The target is UPF0102 protein SAMN02745190_02414.

Target sequence: MNTKPLGNFGENVAADYLRQKRYTIMERQYRCKIGEIDIIARDNTGTVVFVEVKTRRNDNYGQPALAVTKHKQGKIIRTAMWYAHLKRFTQINFRFDVIEVYMYPNGEYRVQHYINAFEV

Starting minibinder sequence: EEPEFSFSLDFPLAFLDYEKNEDLFLEDILEEEDEEDEEENRKFKKKYKKFVKEVKKYVEKKYGIKVD

The predicted pose of the binder on its target:
Amino acid sequence: MNTKPLGNFGENVAADYLRQKRYTIMERQYRCKIGEIDIIARDNTGTVVFVEVKTRRNDNYGQPALAVTKHKQGKIIRTAMWYAHLKRFTQINFRFDVIEVYMYPNGEYRVQHYINAFEV
Amino acid sequence: EEPEFSFSLDFPLAFLDYEKNEDLFLEDILEEEDEEDEEENRKFKKKYKKFVKEVKKYVEKKYGIKVD
């Protein structure tokens, strides 16, 4: 199985998880000339949340969340700033989260949500 | 119990820190395959550079600092 169908499923799971937590999905697979963001959502406090979705197979279950590389963080931050500029957001709180989706062979999955996953 | 890492991440400040520490950015990520791509990229570079200047002004005003 190639990783593209698995990643698409993981992003759908993450989006559903966020909706269940009362987030409003603003964008899915946002892309511009300087980068990509998997999910952009707004939580119930009005914070705009930029989400990186990682889909993993069962063999990584229980491990700490893998750090998003400094290079990847920079691309996400740059893309998020550009998005906020285009939307003319001012004085809005922003947050960077990671959602890990663990896939098991039996079709089961688990979601782990890391709030404020970027360190600067 | 607050988040494990700093949410005091000031988004504009983190952005400028990334821009300062990463040498090339636009020219490394923009592809030019024909004249339309070149013109489109030129327009994008102009808008982006203006945006970066706006972020620098915001940070300088908010924190009372100078940004190179």

All structures and binding outcomes here are predictions from computer-built interfaces, not measurements.

## Candidate 1: K47A

Binder K47, in helix 3, only grazes target W82. Relative to the starting design, K47A is predicted to make a better binder, and this candidate becomes the incumbent. A47 still only grazes W82, and binder F11 loses its contact with target I77. Removing a long, charged chain beside an aromatic ring may help, but the contacts do not explain the gain.

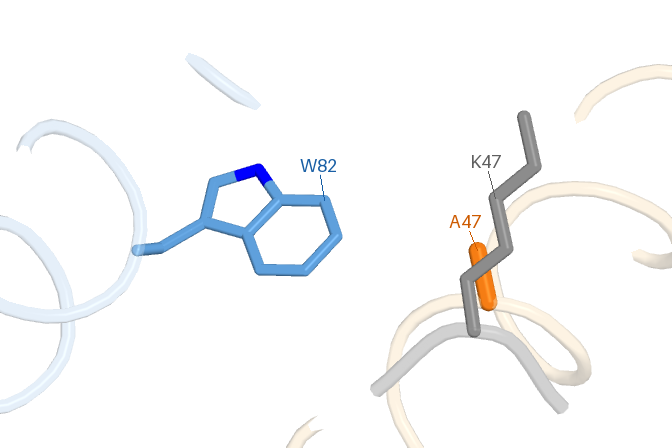
K47A beside target W82, with the old side chain gray, the new one orange and the target blue. Only one of the repeated predictions is pictured each time, with dashes for its possible hydrogen bonds; the text goes by what most predictions agree on, which may be fewer bonds.

## Candidate 2: A14K/E22R/L30D

Binder A14 in helix 1 rests on target V120, loop residue E22 has no lasting target contact, and L30 in helix 2 lies against target K33. The variant is expected to bind far worse and is dropped. No reliable docking arrangement emerges. Two nonpolar contact residues become charged and a third position reverses its charge, so the blame cannot be assigned here.

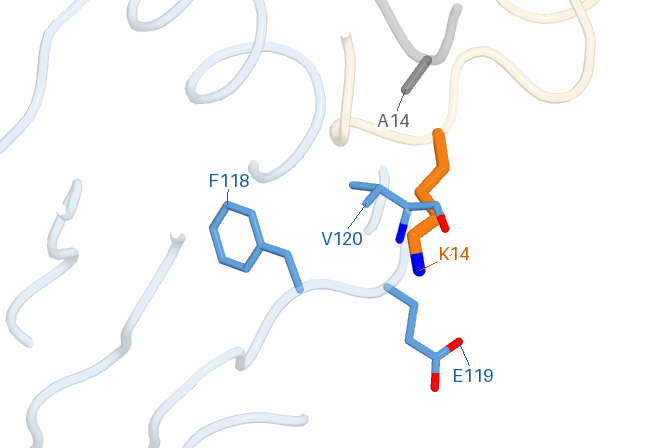
Overlay at A14K, with target F118, E119 and V120.

## Candidate 3: F11I/A14K/E22R

In binder helix 1, F11 sits on target strand residues F94 and F96, and A14 on target V120; binder E22 has no regular partner. With these mutations applied, predicted binding is reduced, and the incumbent stays.

The binder shifts, bringing I11 against target Q91 and I92, while K14 and R22 find no lasting contact. Binder L24 meets target I77, I29 meets target R78, and E31 forms a salt bridge with target K75. These gains may not repay the loss of binder F15 from target R78 and M81, and of Y18 from target G74.

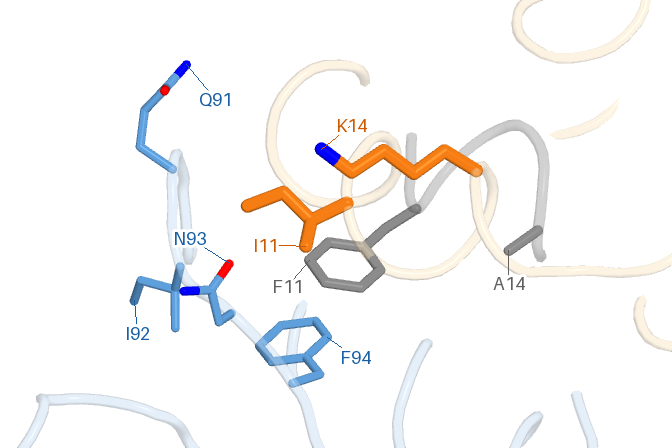
Overlay at F11I and A14K, with target Q91, I92, N93 and F94.

## Candidate 4: F51D

Binder F51, in helix 3, nestles against target M81, W82 and H85. Carrying F51D, the modelled complex appears far less stable than the incumbent, and the mutation is discarded. The binder can no longer be placed with confidence. A short carboxylate probably cannot cover this largely nonpolar patch, and would be costly to strip of water there.

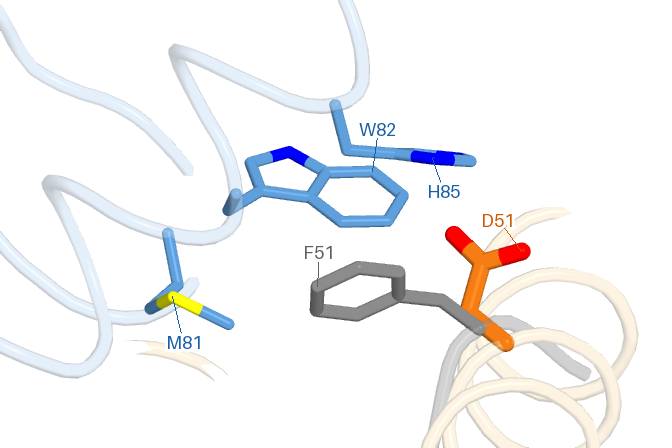
Overlay at F51D, with target M81, W82 and H85.

## Candidate 5: S6N/Y18W/A47V

Binder loop residue S6 has no steady partner, Y18 in helix 1 covers target G74, and A47 brushes target W82. The combination is predicted to be detrimental to binding and is not kept.

N6 now meets target T90 and Q91, V47 presses on target W82, and binder D10 reaches target V120. W18 lies on target G74 and I77, with a backbone hydrogen bond to R78. The added contacts do not account for the decline, a reminder that touching more of the target need not help.

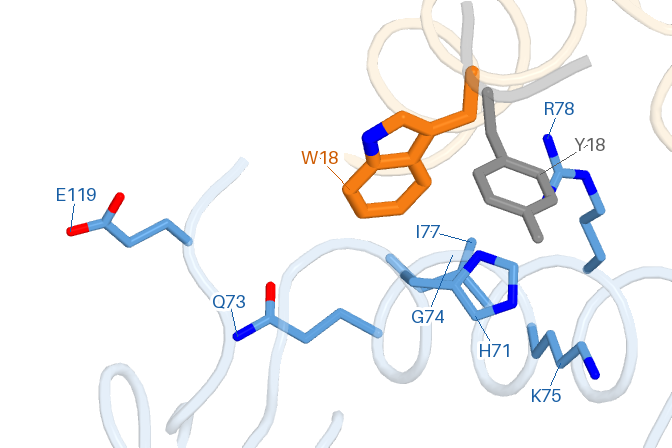
Y18W among target residues including G74, I77 and R78.

## Candidate 6: E2D/F11I

Binder E2, in the N-terminal loop, makes no lasting contact, while F11 rests on target F94 and F96. Relative to the incumbent, E2D/F11I gives a better predicted binder, and both mutations carry forward.

D2 remains free, and I11 keeps both phenylalanines while adding target M81. The compact, branched chain may fit well between the target's helix and strands. F11I is not isolated, however, and it also appears in the poorer candidate 3.

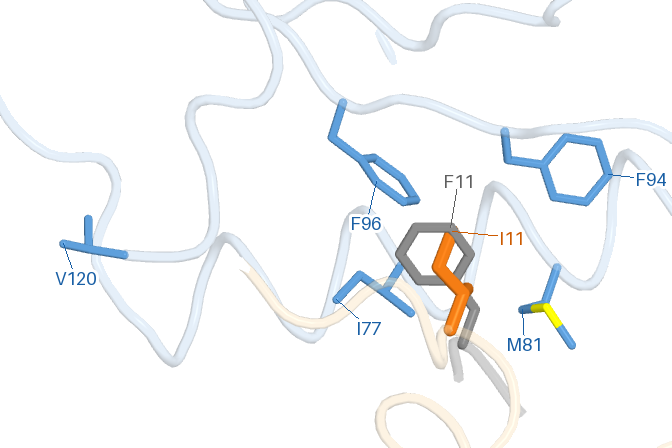
F11I with target I77, M81, F94, F96 and V120.

## Candidate 7: I29M/L30W/Y48I

In binder helix 2, I29 touches target I34 and L30 touches target K33; Y48 in helix 3 spans target I34, R78 and W82. The variant is computed to bind far worse and is set aside. It yields no trustworthy bound structure. Losing the ring that bridges the target's loop and helix is one plausible cause, and the bulk of tryptophan is another.

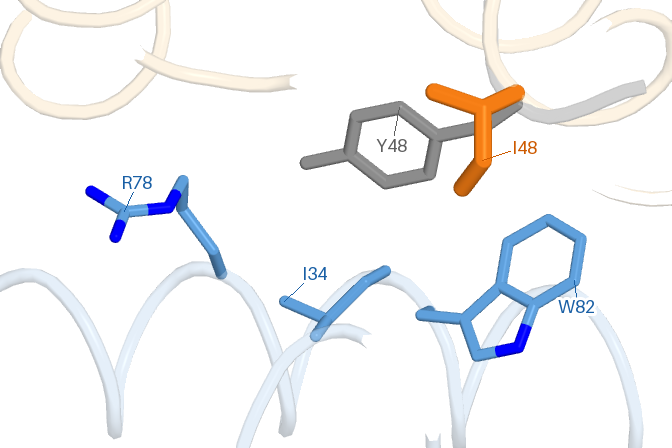
Y48I with target I34, R78 and W82.

## Candidate 8: I11G/Y18F

Binder I11 contacts target M81, F94 and F96, and Y18 lies along target G74, K75 and R78. With I11G/Y18F applied, modelled binding is sharply reduced, so the incumbent stands. The binder's placement becomes uncertain. Glycine removes a nonpolar anchor and tends to loosen helices, which makes it the likelier cause, although the lost tyrosine hydroxyl may also matter.

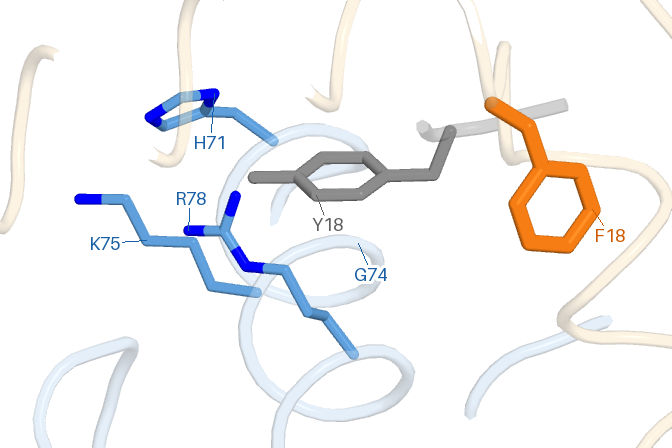
Overlay at Y18F, with target H71, G74, K75 and R78.

## Candidate 9: E4R/F15L

Binder loop residue E4 skims target I115, and F15 in helix 1 leans on target R78 and M81. Carrying E4R/F15L, the predicted complex appears less stable, and neither mutation is kept.

L15 retains both partners, and R4 grazes target F89. The binder moves, bringing P3 to target T90 and F7 to target M81 and A84, while I29 leaves target I34. Leucine may cover its site less fully than a ring, but the charge reversal could equally be responsible.

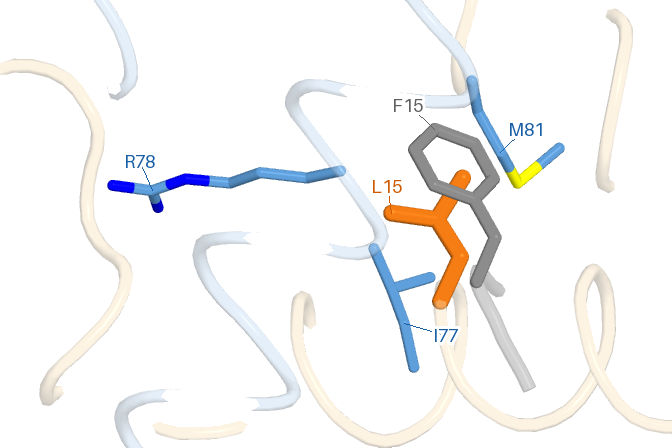
F15L with target I77, R78 and M81.

## Candidate 10: E22R

Binder E22, in the loop after helix 1, lightly touches target H71 and R78 in this incumbent. E22R is predicted to be strongly detrimental to binding and is rejected. No dependable complex is available to inspect. Repulsion is a reasonable inference, since a positive charge replaces a negative one near target R78.

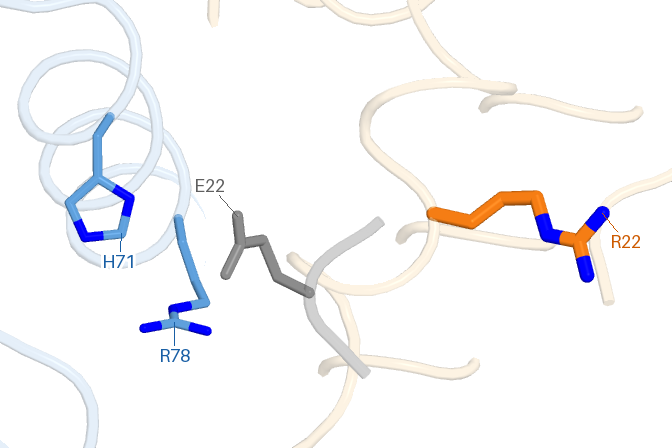
Overlay at E22R, with target H71 and R78.

## Candidate 11: A14K

Binder A14 now just brushes target I77. Relative to the incumbent, A14K alone makes a far poorer predicted binder and is dropped. The model finds no convincing placement. A long, charged chain may be hard to accommodate here without rearranging the interface.

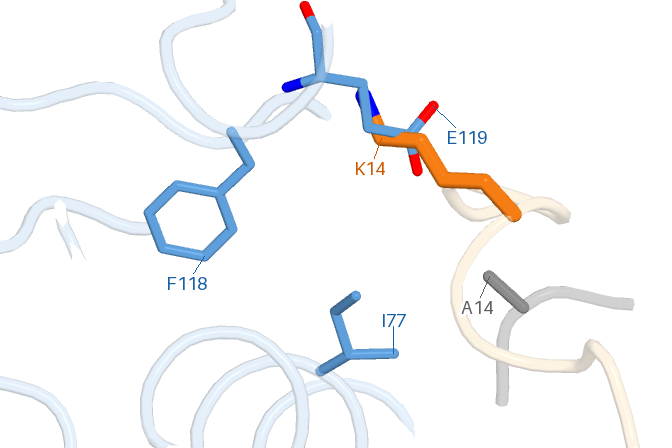
Overlay at A14K, with target I77, F118 and E119.

## Candidate 12: F15I/F51Q

Binder F15 contacts target R78 and M81, and F51 contacts target M81, W82 and H85. The variant is expected to bind far worse, leaving the incumbent in place. Its bound arrangement is unresolved. Removing two rings at once probably weakens the packing around target M81, though their shares cannot be separated.

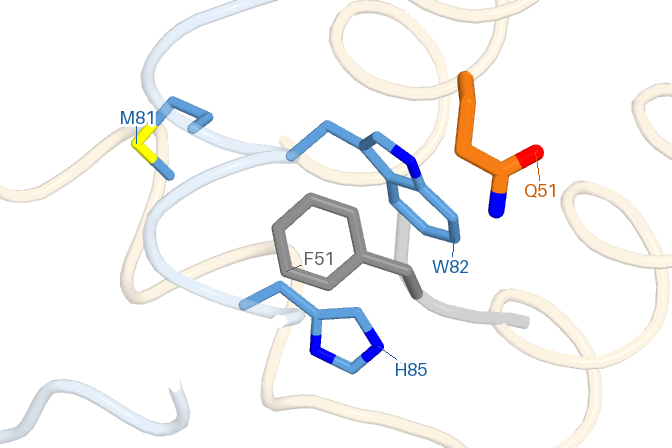
Overlay at F51Q, with target M81, W82 and H85.

## Candidate 13: L30D

Binder L30 lies against target K33. With L30D applied, computed binding is reduced, and leucine stays. D30 forms no salt bridge with the lysine, nor any other lasting contact. Binder I29 also leaves target I34, although E22 gains a backbone hydrogen bond to target R78. Position 30 probably serves by touching the lysine's hydrocarbon stem, which aspartate does poorly.

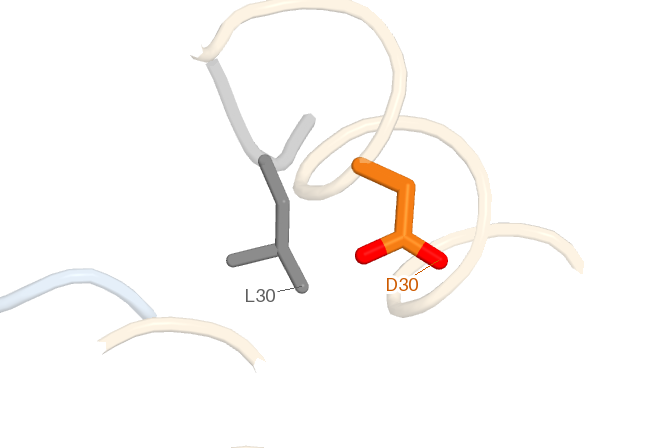
Overlay at L30D, with no target residue near enough to draw.

## Candidate 14: E4S

Binder E4 makes only glancing contact with target I115. Carrying E4S, the modelled complex appears about as stable as the incumbent, which is retained. S4 has no steady partner, and binder L9 picks up target V120. In this arrangement the glutamate seems to contribute little.

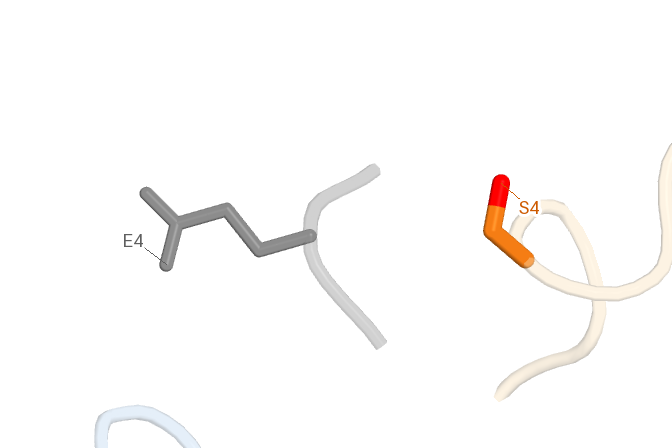
Overlay at E4S, with no target residue near enough to draw.

## Candidate 15: L30W/E54Q

Binder L30 rests on target K33, and E54 in helix 3 grazes target H85. The pair is predicted to be detrimental to binding and is not adopted. The binder shifts, leaving W30 only faintly in touch with K33, while Q54 still grazes H85. Tryptophan may be too bulky to reproduce leucine's fit, though an effect of E54Q cannot be excluded.

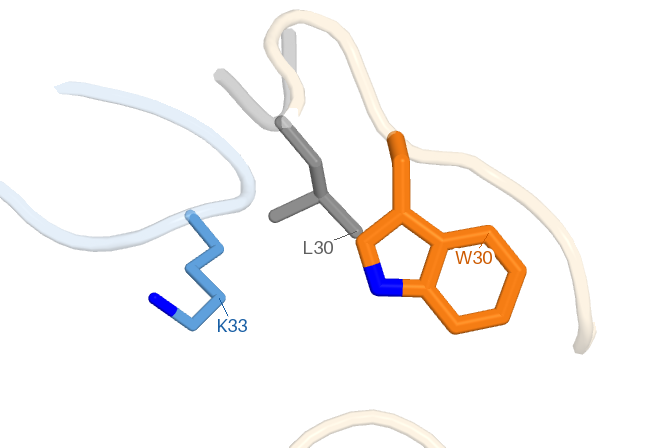
Overlay at L30W, with target K33.

## Candidate 16: E4S/P12L/D68E

Binder E4 skims target I115, P12 in helix 1 skims target M81, and C-terminal D68 has no lasting contact. Relative to the incumbent, these mutations make a far better predicted binder, and all three carry forward.

The binder repositions, with L12 against target M81 and S4 against target M81 and H85; E68 stays free. Binder D2 touches and hydrogen-bonds to target H85, and P3 settles on target F89. Meanwhile, binder I11 leaves target M81 and I29 leaves target I34. Leucine offers more nonpolar reach than proline and frees the backbone, which may let the N-terminal loop dock. E4S alone is predicted to be neutral, pointing to P12L or a joint effect, but neither P12L nor D68E is isolated.

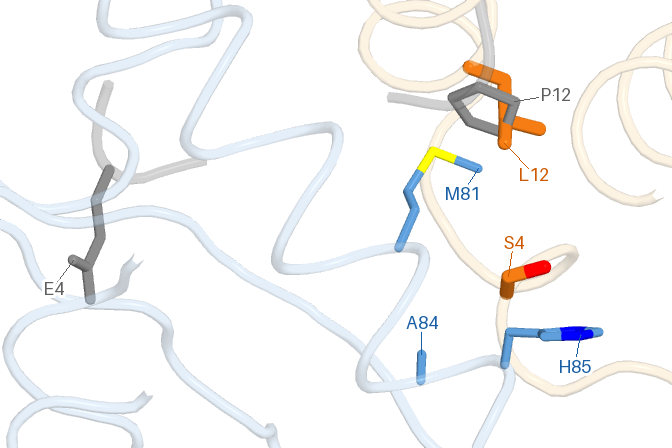
Overlay at E4S and P12L, with target M81, A84 and H85.

## Candidate 17: D2E/S8G/A14K

In the binder's N-terminal loop, D2 touches and hydrogen-bonds to target H85, and S8 hydrogen-bonds to target E119; A14 brushes target I77. The variant is expected to bind worse and is dropped.

E2 and G8 hold no steady contacts, and binder P3, S4 and F7 lose target F89, M81 and A80, respectively. K14 does find room, lying on target I77 and hydrogen-bonding to target Q73 and the F118 backbone. Those gains apparently fail to offset a loosened loop.

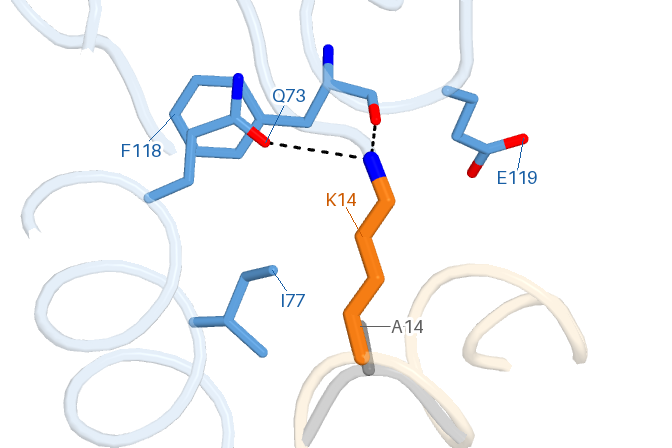
A14K with target Q73, I77, F118 and E119.

## Candidate 18: I11K/F51H

Binder I11 contacts target I77, F96 and E119, and F51 contacts target M81, W82 and H85. With I11K/F51H applied, predicted binding is roughly maintained, and the incumbent stays.

K11 lies along target I77, F96 and F118 and hydrogen-bonds to the F118 backbone. H51 keeps W82 and H85 but not M81. Binder S8 loses its bond to target E119, and F15 loses target I77. Lysine's stem may stand in for isoleucine, while histidine preserves a flat ring that aspartate and glutamine lack. A gain and a loss could also be cancelling.

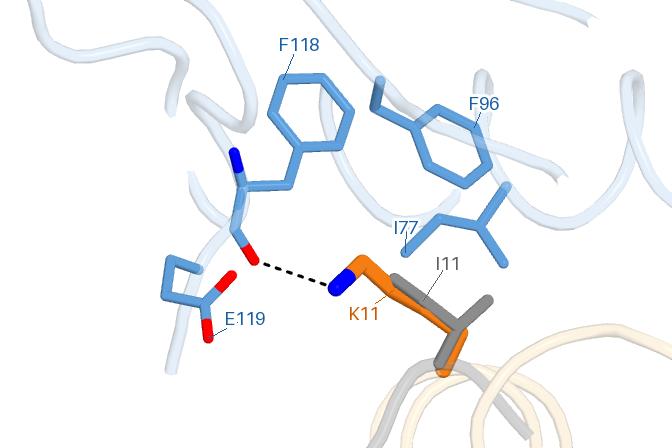
I11K with target I77, F96, F118 and E119.

## Final design

The best design is candidate 16, which carries E2D/E4S/F11I/P12L/K47A/D68E relative to the start. It is predicted to bind far better than the starting design, with a confidently modelled interface.

Final sequence: EDPSFSFSLDILLAFLDYEKNEDLFLEDILEEEDEEDEEENRKFKKAYKKFVKEVKKYVEKKYGIKVE

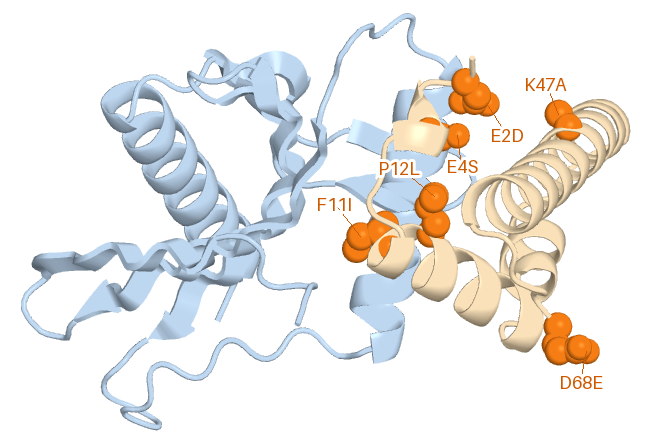
The whole final complex, target pale blue and binder pale orange, with side chains that differ from the start as orange spheres.

## What this target wants

The predictions favor nonpolar coverage of the target helix around I77, M81 and W82, and of strand residues F94 and F96. Binder F7 and I11 bridge helix and strands, while L12, F15, F51 and V55 gather around target M81. Binder Y18 covers target H71, G74, K75 and R78, and binder F44 and Y48 link target I34 to W82. Polar contacts complete the interface: binder D2, S8 and N41 hydrogen-bond to target H85, E119 and K33, respectively, and binder E19 forms a salt bridge with target R78.

On the binder, the predictions favor an aliphatic stretch at position 11 and a ring at 51, with lysine and histidine tolerated there as a pair. They favor alanine at 14 and 47, glutamate at 22 and leucine at 30. Leucine at 12 and serine at 4 belong to the best combination, without separate credit.

They argue against lysine at 14, arginine at 22 near target R78, and aspartate at 30 or 51, each unfavorable alone. Glycine at 11, tryptophan at 30 and replacements for F15, Y18 or Y48 also warrant caution, though that evidence comes only from combined mutations.